# Reshaping an antibody against Cas2

A lone tyrosine on a loop is the only aromatic residue in this largely charged and polar site on the CRISPR-associated endoribonuclease Cas2 from a Planctomycetales bacterium. The binder is an antibody Fv. However plausible they seem, the structures and binding effects described here are computed, not measured.

Target sequence: MLALVIYDISQDKARKKVADHLLDLGLVRTQYSVFLGTVDKNRLDELVLFAESQLDATDKLYVIPVQRDDLSAARVVGLGFDEQLVTDEILTKVI

Starting design: VH: QVQLQESGAELMKPGASVKLSCKTSGYTFTDYFMEWLKQRPGHGLEWVGEIDPDGGFAKYNEKFKGRATFTADTSSNMAYMQLSSLTTEDSAIYYCARLSETDPDALAYWGQGTSVTVSS VL: DIVMTQSPSSLSVSAGEKVTLSCKSSQSLLRTRKKKNSVAWYQQKPGQAPKLLIYGGSTRESGVPDRFTGSGSGTDFTLTISSVQAEDLAVYYCQNNYDMPYTFGAGTKLELK

This is the structural model for those sequences.
């Protein structure tokens, strides 16, 4: 499924672990605390459980399912994201 | 063993820019944030911000946002801090530092510091 | 921003005396799920980088002598040196590791008489 993951994590160690886990799942980091990409639902459910074990009571993590058509209609200001990479249409961008 | 080696002292004019370096060794550079700190005589220590060398995404203390820029070069294991529009208030010792492996973590590894002097 | 208030600003003691340094935060630094205080203590000798002494409010970093003890919880934290030695002459800082920006106290300078 295509997912947008957004978090606000206060402790450095927990933030690094969650970010590294999201990268290991193959999500693309689009901002400091924002990830977007295609991931298996079961692996995403495991990430949520991992985050629950790492986060403090005031920390937040949202996983938002995104439809391909909604992503294609996105309005972007500034540097954007590679739609083909986040939808797994390409696995590695060659530049 | 973890080592952080910072660049040498800098003498600067107001309005200039300076780029400080931090060479890392003894650990996997991309596994940890790199922290930057400022120490001005009589004002103690301030956190400037941090960078994730894995991808180069940075977070800044609002006091330095727009003037400080962090970069990381994973091919050379080097972290950099650039500070622009220098004033005499920027005269300080600047440290790079890395967090411990413990939980809770803390700043266990420090560079030796780089002195920056800004004078007219 | 979390304000870290250290007292006293300086302290002059004789070798072998017990000293107590105070650090107070403007909000609780207790991680309620982990039951750990996100506060650290550092020692800085003249011309040197800070050295980590205590993390998590009360845990000594490896190689730190037993005479250094961190205590307190919530908003009130203490660094105790049970028997001050000559090599303990330094400035001591506490730091908020709870939330960004990771702020420091102004420091306590320890001097020997």
């Amino acid at each position: 499924m295509l997912a947008l993951v957004i978090y606000d994590i206060s402790q450095d160690k927990a933030r690094k672990k969650v970010a590294d886990h999201l990268l290991d799942l193959g999500l693309v980091r689009t901002q400091y605390s924002v990830f977007l990409g295609t991931v298996d639902k079961n692996r995403l459910d495991e990430l949520v459980l991992f985050a629950e074990s790492q986060l403090d009571a005031t920390d937040k993590l949202y996983v938002i399912p995104v439809q391909r058509d909604d992503l294609s209609a996105a309005r972007v200001v500034g540097l954007g994201f590679d739609e083909q990479l986040v939808t797994d249409e390409i696995l590695t961008k060659v530049i | 063993q973890v080592q952080l080696q910072e660049s040498g002292a800098e003498l600067m004019k107001p309005g200039a820019s300076v780029k400080l370096s931090c060479k890392t060794s003894g650990y996997t550079f991309t596994d940890y944030f790199m922290e930057w700190l400022k120490q001005r005589p009589g004002h103690g220590l301030e956190w400037v911000g941090e960078i994730d060398p894995d991808g180069g995404f940075a977070k800044y203390n609002e006091k330095f946002k727009g003037r400080a820029t962090f970069t990381a070069d994973t091919s050379s294991n080097m972290a950099y801090m650039q500070l622009s529009s220098l004033t005499t208030e920027d005269s300080a010792i600047y440290y790079c530092a890395r967090l411990s492996e413990t939980d809770p973590d803390a700043l266990a590894y420090w560079g030796q510091g780089t002195s920056v002097t800004v004078s007219s | 921003d979390i304000v870290m208030t250290q007292s006293p600003s300086s302290l002059s003691v004789s070798a072998g005396e017990k000293v107590t340094l105070s650090c107070k935060s403007s909000q609780s630094l207790l991680r309620t799920r982990k039951k750990k205080n996100s506060v650290a203590w550092y020692q800085q000798k003249p011309g040197q980088a800070p050295k980590l002494l205590i993390y998590g409010g009360s845990t000594r970093e490896s190689g730190v002598p037993d005479r250094f003890t961190g205590s307190g919880s919530g908003t009130d934290f203490t660094l105790t040196i049970s028997s001050v030695q000559a090599e303990d002459l330094a400035v001591y800082y506490c730091q908020n590791n709870y939330d960004m920006p990771y702020t420091f106290g102004a420091g306590t300078k320890l001097e020997l008489k």

Binder residues are marked HC (heavy chain) or LC (light chain), and unmarked residues belong to the target. Numbering is sequential along each chain rather than following an antibody scheme. Each trial modifies the current lead, initially the starting design, and is compared with it.

## Trial 1: HC lysine 59 to proline, LC aspartate 99 to glycine

What happens when two charged residues become proline and glycine?

Prediction: The changes are expected to destabilize the complex greatly. In the current lead, HC Lys59 rests against target Tyr32 and LC Asp99 against target Ser10. The variant has no reliable modelled placement, so its contacts are unknown. Proline restricts a backbone and glycine loosens it, so either could disturb a binding loop.

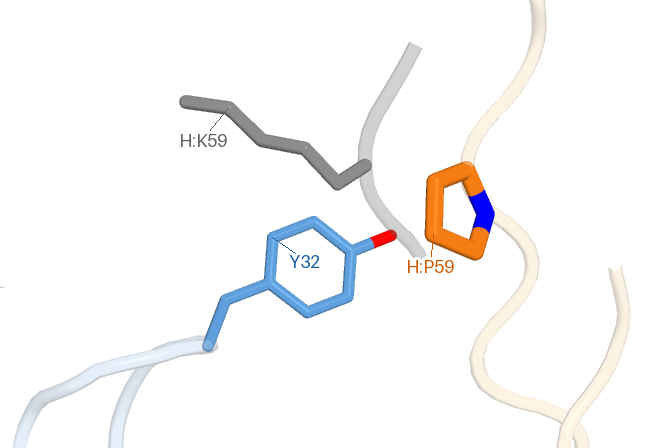
HC lysine 59 to proline near Tyr32, with the old side chain gray, the new one orange and target residues blue. The close-ups each come from a single predicted structure, whose polar contacts are dashed; the text follows the consensus of the predictions, so the two can differ.

## Trial 2: HC phenylalanine 57 to serine, LC tyrosine 102 to glutamate

Can smaller polar side chains replace these aromatic rings?

Prediction: By the model, this variant is far less likely to bind, and its position is uncertain. HC Phe57 covers the stretch from Arg29 to Tyr32, while LC Tyr102 hydrogen-bonds to Asp12 and the Ser10 backbone. Serine would cover much less surface, and glutamate could repel Asp12.

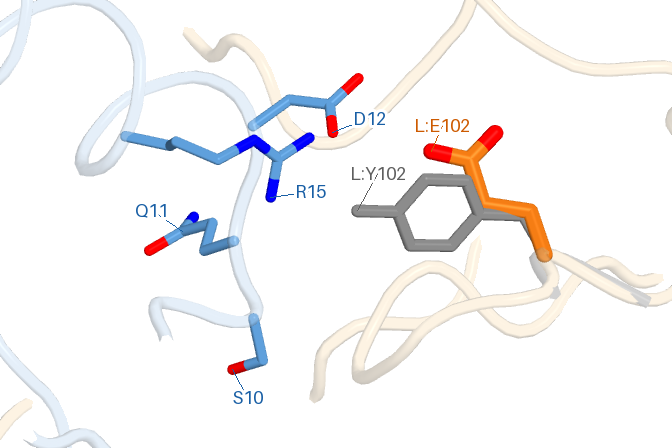
LC tyrosine 102 to glutamate, overlaid on the earlier pose near Ser10, Gln11, Asp12 and Arg15.

## Trial 3: HC alanine 58 to threonine, LC asparagine 37 to tyrosine

What does extra bulk do at these positions?

Prediction: Strong destabilization is predicted, with no dependable docking arrangement. HC Ala58 only grazes Tyr32, and LC Asn37 has no consistent target partner, so the contacts do not explain the result.

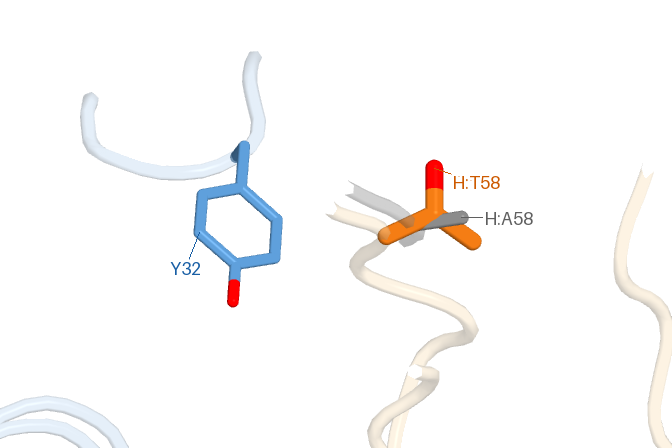
HC alanine 58 to threonine, overlaid on the earlier pose near Tyr32.

## Trial 4: LC arginine 33 to lysine, LC tyrosine 98 to phenylalanine

Do two conservative changes matter?

Prediction: Together they are predicted to stabilize the complex, and the variant becomes the current lead. LC Lys33 stays against Asp56 and Ala57, though here it lacks the arginine's hydrogen bonds to the Glu52 and Leu55 backbones. LC Phe98 keeps the backbone hydrogen bond to Ser10, which needs no ring hydroxyl. HC Asp105 also settles against Lys13. Neither change can be credited alone.

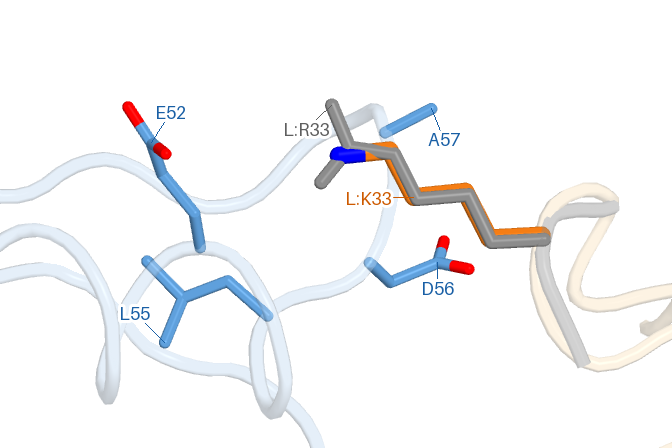
LC arginine 33 to lysine beside Glu52, Leu55, Asp56 and Ala57.

## Trial 5: HC glutamate 50 to leucine, HC threonine 102 to aspartate

What if one heavy-chain loop loses an acid and another gains one?

Prediction: Binding becomes far less likely in the model, which cannot place the variant reliably. HC Glu50 lies near the like-charged Asp12, but it forms a salt bridge with Arg15 and a hydrogen bond with Tyr32. Leucine can make neither, a plausible cost. HC Thr102 only brushes Lys13, though its replacement may contribute.

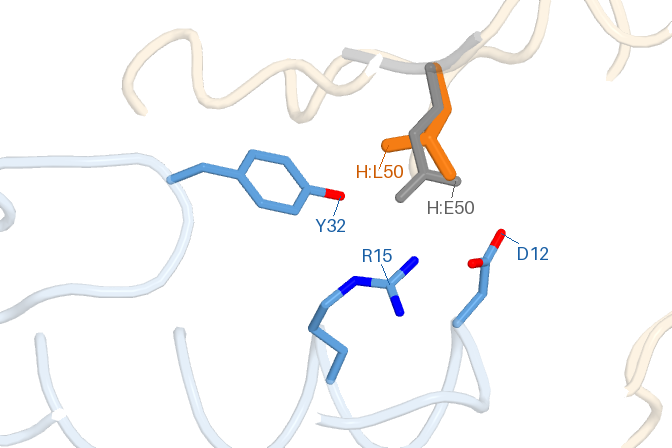
HC glutamate 50 to leucine, overlaid on the earlier pose near Asp12, Arg15 and Tyr32.

## Trial 6: HC glycine 55 to aspartate, LC aspartate 99 to serine

What if the heavy chain gains an acid and the light chain loses one?

Prediction: This variant is more likely to bind, by the model, and both changes are carried forward. HC Gly55 had no regular partner, whereas HC Asp55 forms a salt bridge with Arg29. Neighbouring HC Asp54 gains a salt bridge to Lys16 and contact with Leu23. LC Ser99 touches Ser10 more lightly than the aspartate did. Better pairing with the target's basic residues is a plausible reason, though neither change is tested alone.

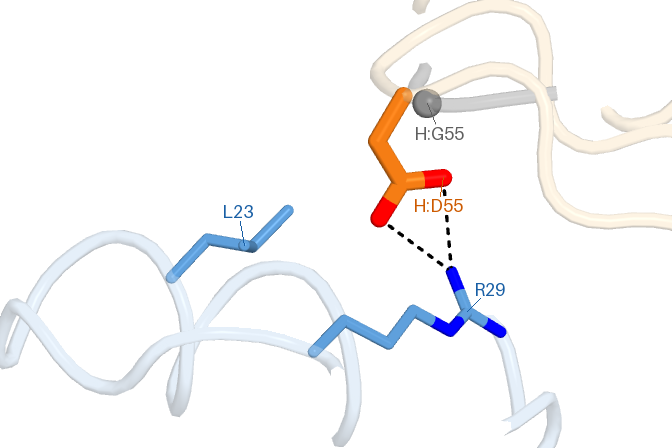
HC glycine 55 to aspartate near Leu23 and Arg29.

## Trial 7: HC aspartate 55 to tryptophan, HC proline 104 to leucine

How do larger hydrophobic side chains fare here?

Prediction: They are predicted to destabilize the complex severely. HC Trp55 spreads over Arg29, Gln31 and Tyr32 but gives up the salt bridge. HC Asp52 gains a hydrogen bond to Tyr32 as HC Glu50 loses its own, HC Phe33 parts from Arg15 and Lys16, and HC Lys59 approaches the like-charged Arg15. HC Leu104 skims Gln11, as the proline did. The wider coverage apparently cannot repay the disruption.

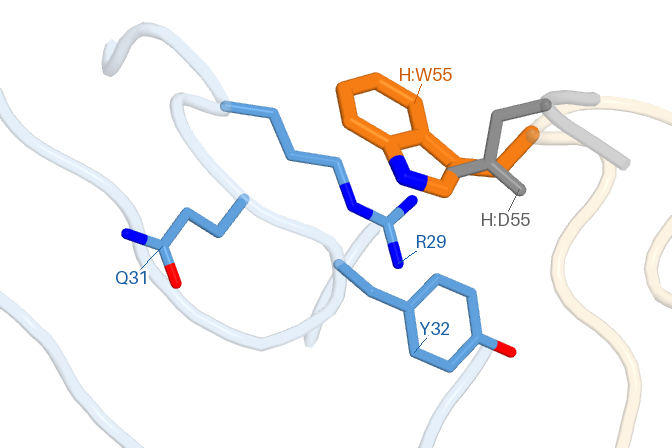
HC aspartate 55 to tryptophan near Arg29, Gln31 and Tyr32, with the old binder overlaid on the new pose.

## Trial 8: HC phenylalanine 57 to glutamine, LC arginine 31 to lysine

Can an amide stand in for a ring, and one base for another?

Prediction: The model makes binding far less likely and finds no trustworthy arrangement. Glutamine removes the HC Phe57 ring from the Arg29 to Tyr32 stretch. LC Arg31 hydrogen-bonds to Ser10, leans on Gln11 and forms a salt bridge with Asp56. Lysine keeps the charge but may not span those partners as arginine's broad head does.

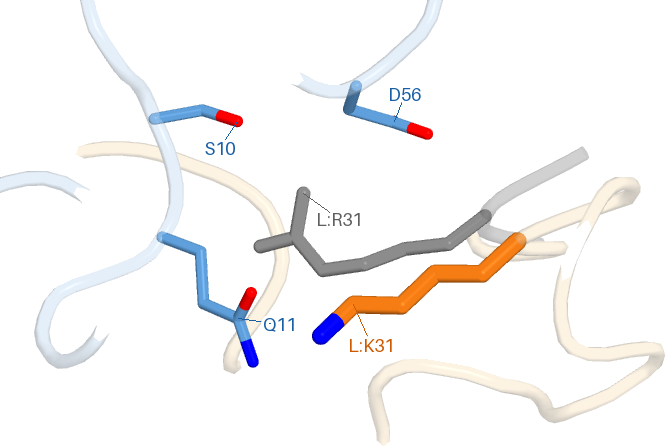
LC arginine 31 to lysine, overlaid on the earlier pose near Ser10, Gln11 and Asp56.

## Trial 9: HC aspartate 103 to threonine, LC phenylalanine 98 to tyrosine

What follows from placing a hydroxyl at each position?

Prediction: The pair is predicted to destabilize the complex. HC Asp103 hydrogen-bonds to Gln11 and lies against Lys13, while threonine keeps only a faint touch on Lys13. LC Tyr98 remains marginal, brushing Thr58 in place of Gln11. New contacts of HC Pro104 with Gln11 and LC Lys33 with Ala57 may be too little to offset the lost hydrogen bond.

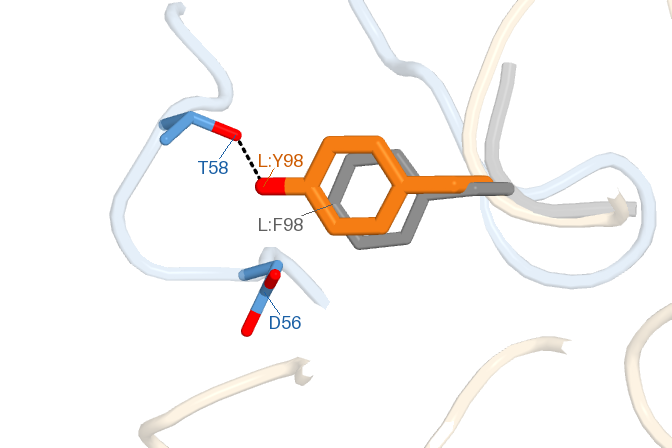
LC phenylalanine 98 to tyrosine near Asp56 and Thr58.

## Trial 10: HC alanine 58 to tryptophan, LC phenylalanine 98 to leucine

What comes of adding one aromatic residue and removing another?

Prediction: The design is far less likely to bind, by the model. Despite its size, HC Trp58 still hardly reaches Tyr32. LC Leu98, replacing a lightly touching ring, gains a backbone hydrogen bond to Gln11, as does LC Asn97. However, HC Asp103 and LC Lys34 lose their hydrogen bonds to Gln11, and LC Arg31 loses its bond to Ser10. This rearranged polar network may account for the decline.

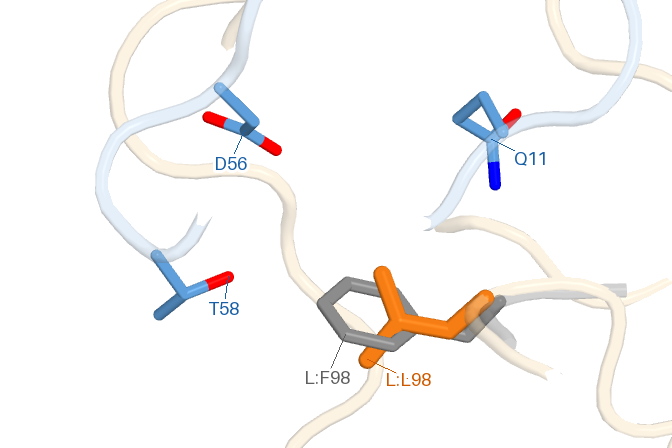
LC phenylalanine 98 to leucine near Gln11, Asp56 and Thr58.

## Trial 11: HC alanine 58 to isoleucine, HC aspartate 103 to glycine

What happens when one side chain grows and another disappears?

Prediction: A large loss of complex stability is predicted. Neither new residue holds a target contact, so the links from HC Asp103 to Gln11 and Lys13 vanish. Packing is also lost between HC Phe33 and Arg15, HC Glu50 and Tyr32, and HC Asp54 and Leu23, suggesting a wider loosening.

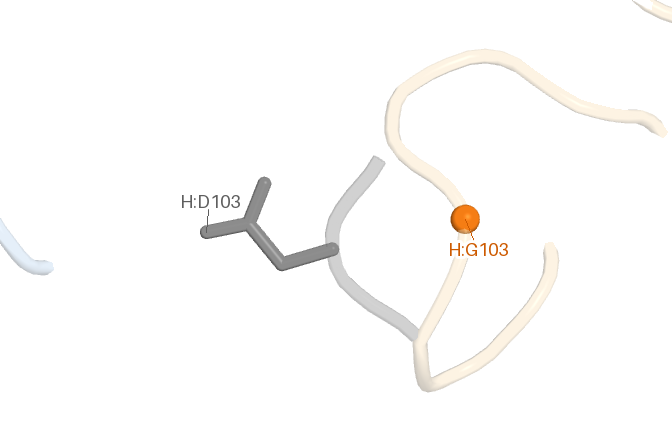
HC aspartate 103 to glycine, with the old binder overlaid on the new pose and no target residue near enough to draw.

## Trial 12: HC phenylalanine 33 to tyrosine, HC glutamate 101 to aspartate

How does the complex respond to an added hydroxyl and a shorter acid?

Prediction: Binding is less likely, according to the model. HC Tyr33 stays against Asp12 and Lys16 and adds a hydrogen bond to the Lys16 backbone, but lacks the phenylalanine's contact with Arg15. HC Asp101 preserves the backbone hydrogen bond to Lys13. The Arg15 contact may be worth more than the new bond, although the shorter acid could also matter.

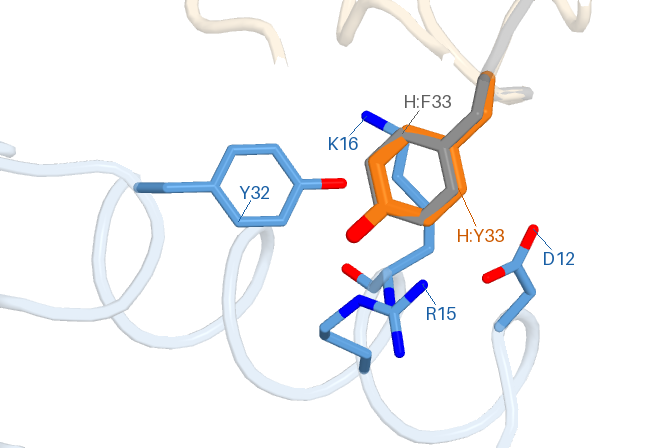
HC phenylalanine 33 to tyrosine among Asp12, Arg15, Lys16 and Tyr32.

## Trial 13: HC leucine 99 to phenylalanine, LC serine 99 to threonine

What does modest enlargement do in the third binding loop of each chain?

Prediction: The changes are predicted to stabilize the complex, and both enter the current lead. HC Phe99 sits against Asp12 as the leucine did, and LC Thr99, like the serine, only grazes Ser10. HC Asp105 gains a hydrogen bond to Gln11. With the direct partners unchanged, the benefit may come from a subtle adjustment of the loops.

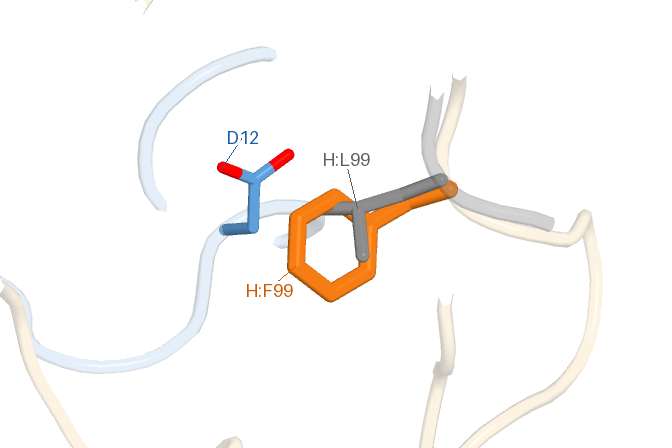
HC leucine 99 to phenylalanine beside Asp12.

## Trial 14: HC phenylalanine 99 to methionine, HC aspartate 105 to threonine

What if a ring becomes a flexible chain and an acid turns neutral?

Prediction: The complex is expected to be much less stable. HC Met99 still meets Asp12. HC Thr105 removes a like charge near Asp12 and touches Gln11, but forfeits hydrogen bonds to Gln11 and the Lys13 backbone. Gln11 also loses its bond to HC Asp103 and its packing with LC Arg31. These losses plausibly outweigh any relief of repulsion.

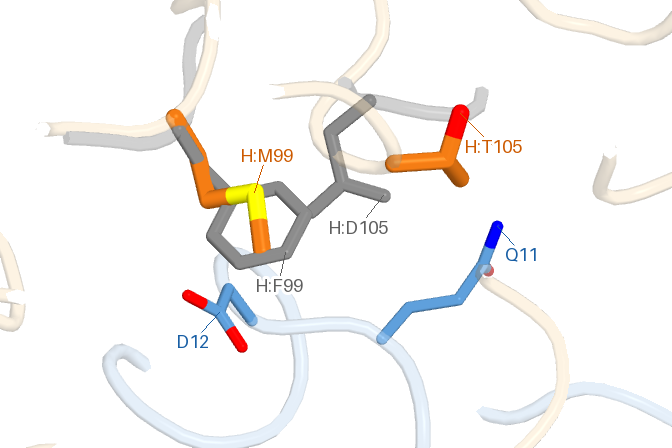
HC aspartate 105 to threonine and HC phenylalanine 99 to methionine near Gln11 and Asp12, with the old binder overlaid on the new pose.

## Trial 15: HC threonine 30 to asparagine, HC aspartate 54 to tryptophan

What do an amide and a large ring bring to these positions?

Prediction: By the model, the variant is about as likely to bind, so the current lead stands. HC Asn30 keeps the backbone hydrogen bond to Lys16. HC Trp54 retains contact with Leu23 while shedding both the Lys16 salt bridge and a like charge near Asp20. Elsewhere, HC Asp52 gains packing with Arg29, and LC Tyr102 loses its hydrogen bond to Asp12. The gains and losses may cancel.

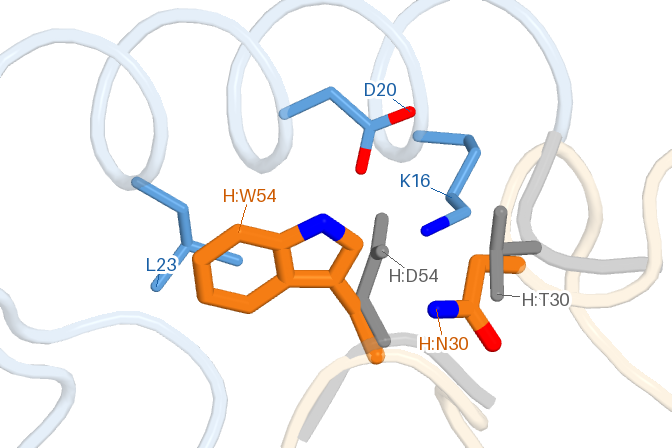
HC aspartate 54 to tryptophan and HC threonine 30 to asparagine near Lys16, Asp20 and Leu23.

## The resulting design

The best design comes from trial 13 and is far more likely to bind than the start, by the model, with a confidently predicted interface. It carries HC glycine 55 to aspartate, HC leucine 99 to phenylalanine, LC arginine 33 to lysine, LC tyrosine 98 to phenylalanine and LC aspartate 99 to threonine.

Final design: VH: QVQLQESGAELMKPGASVKLSCKTSGYTFTDYFMEWLKQRPGHGLEWVGEIDPDDGFAKYNEKFKGRATFTADTSSNMAYMQLSSLTTEDSAIYYCARFSETDPDALAYWGQGTSVTVSS VL: DIVMTQSPSSLSVSAGEKVTLSCKSSQSLLRTKKKKNSVAWYQQKPGQAPKLLIYGGSTRESGVPDRFTGSGSGTDFTLTISSVQAEDLAVYYCQNNFTMPYTFGAGTKLELK

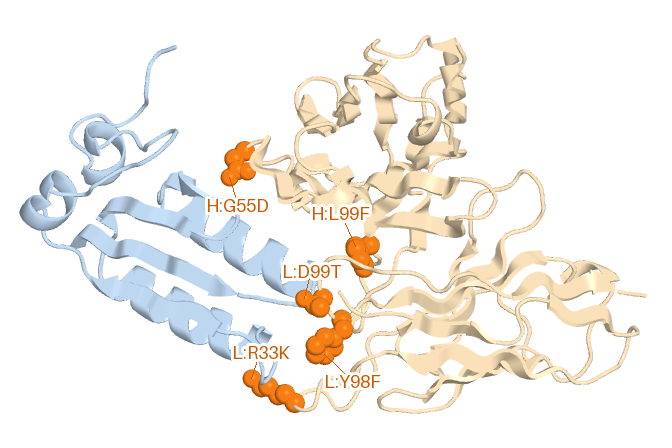
The whole final complex, with the target pale blue, the binder pale orange and side chains that differ from the start as orange spheres.

## What does this target want from a binder?

Every trial pairs two changes, so preferences at single positions are inferences. The predictions favor acids facing the target's basic residues: HC Glu50 at Arg15, and HC Asp52, HC Asp54 and HC Asp55 around Lys16 and Arg29. They also favor aromatic surfaces, with HC Phe57 along Arg29 to Tyr32, and HC Phe33, HC Phe99 and LC Tyr102 around Asp12.

Gln11 is best served in the models by hydrogen bonds with HC Asp103, HC Asp105 and LC Lys34. Near Asp56, basic residues fit: LC Arg31 supplies a salt bridge, and LC Lys33 reaches the Glu52 and Leu55 backbones in the final model.

The predictions argue against enlarging HC Ala58, replacing HC Phe57 with a polar residue, or removing a well-bonded acid merely because it lies near a like charge. Of the heavy-chain acids replaced, only HC Asp54 gives way without an overall predicted cost.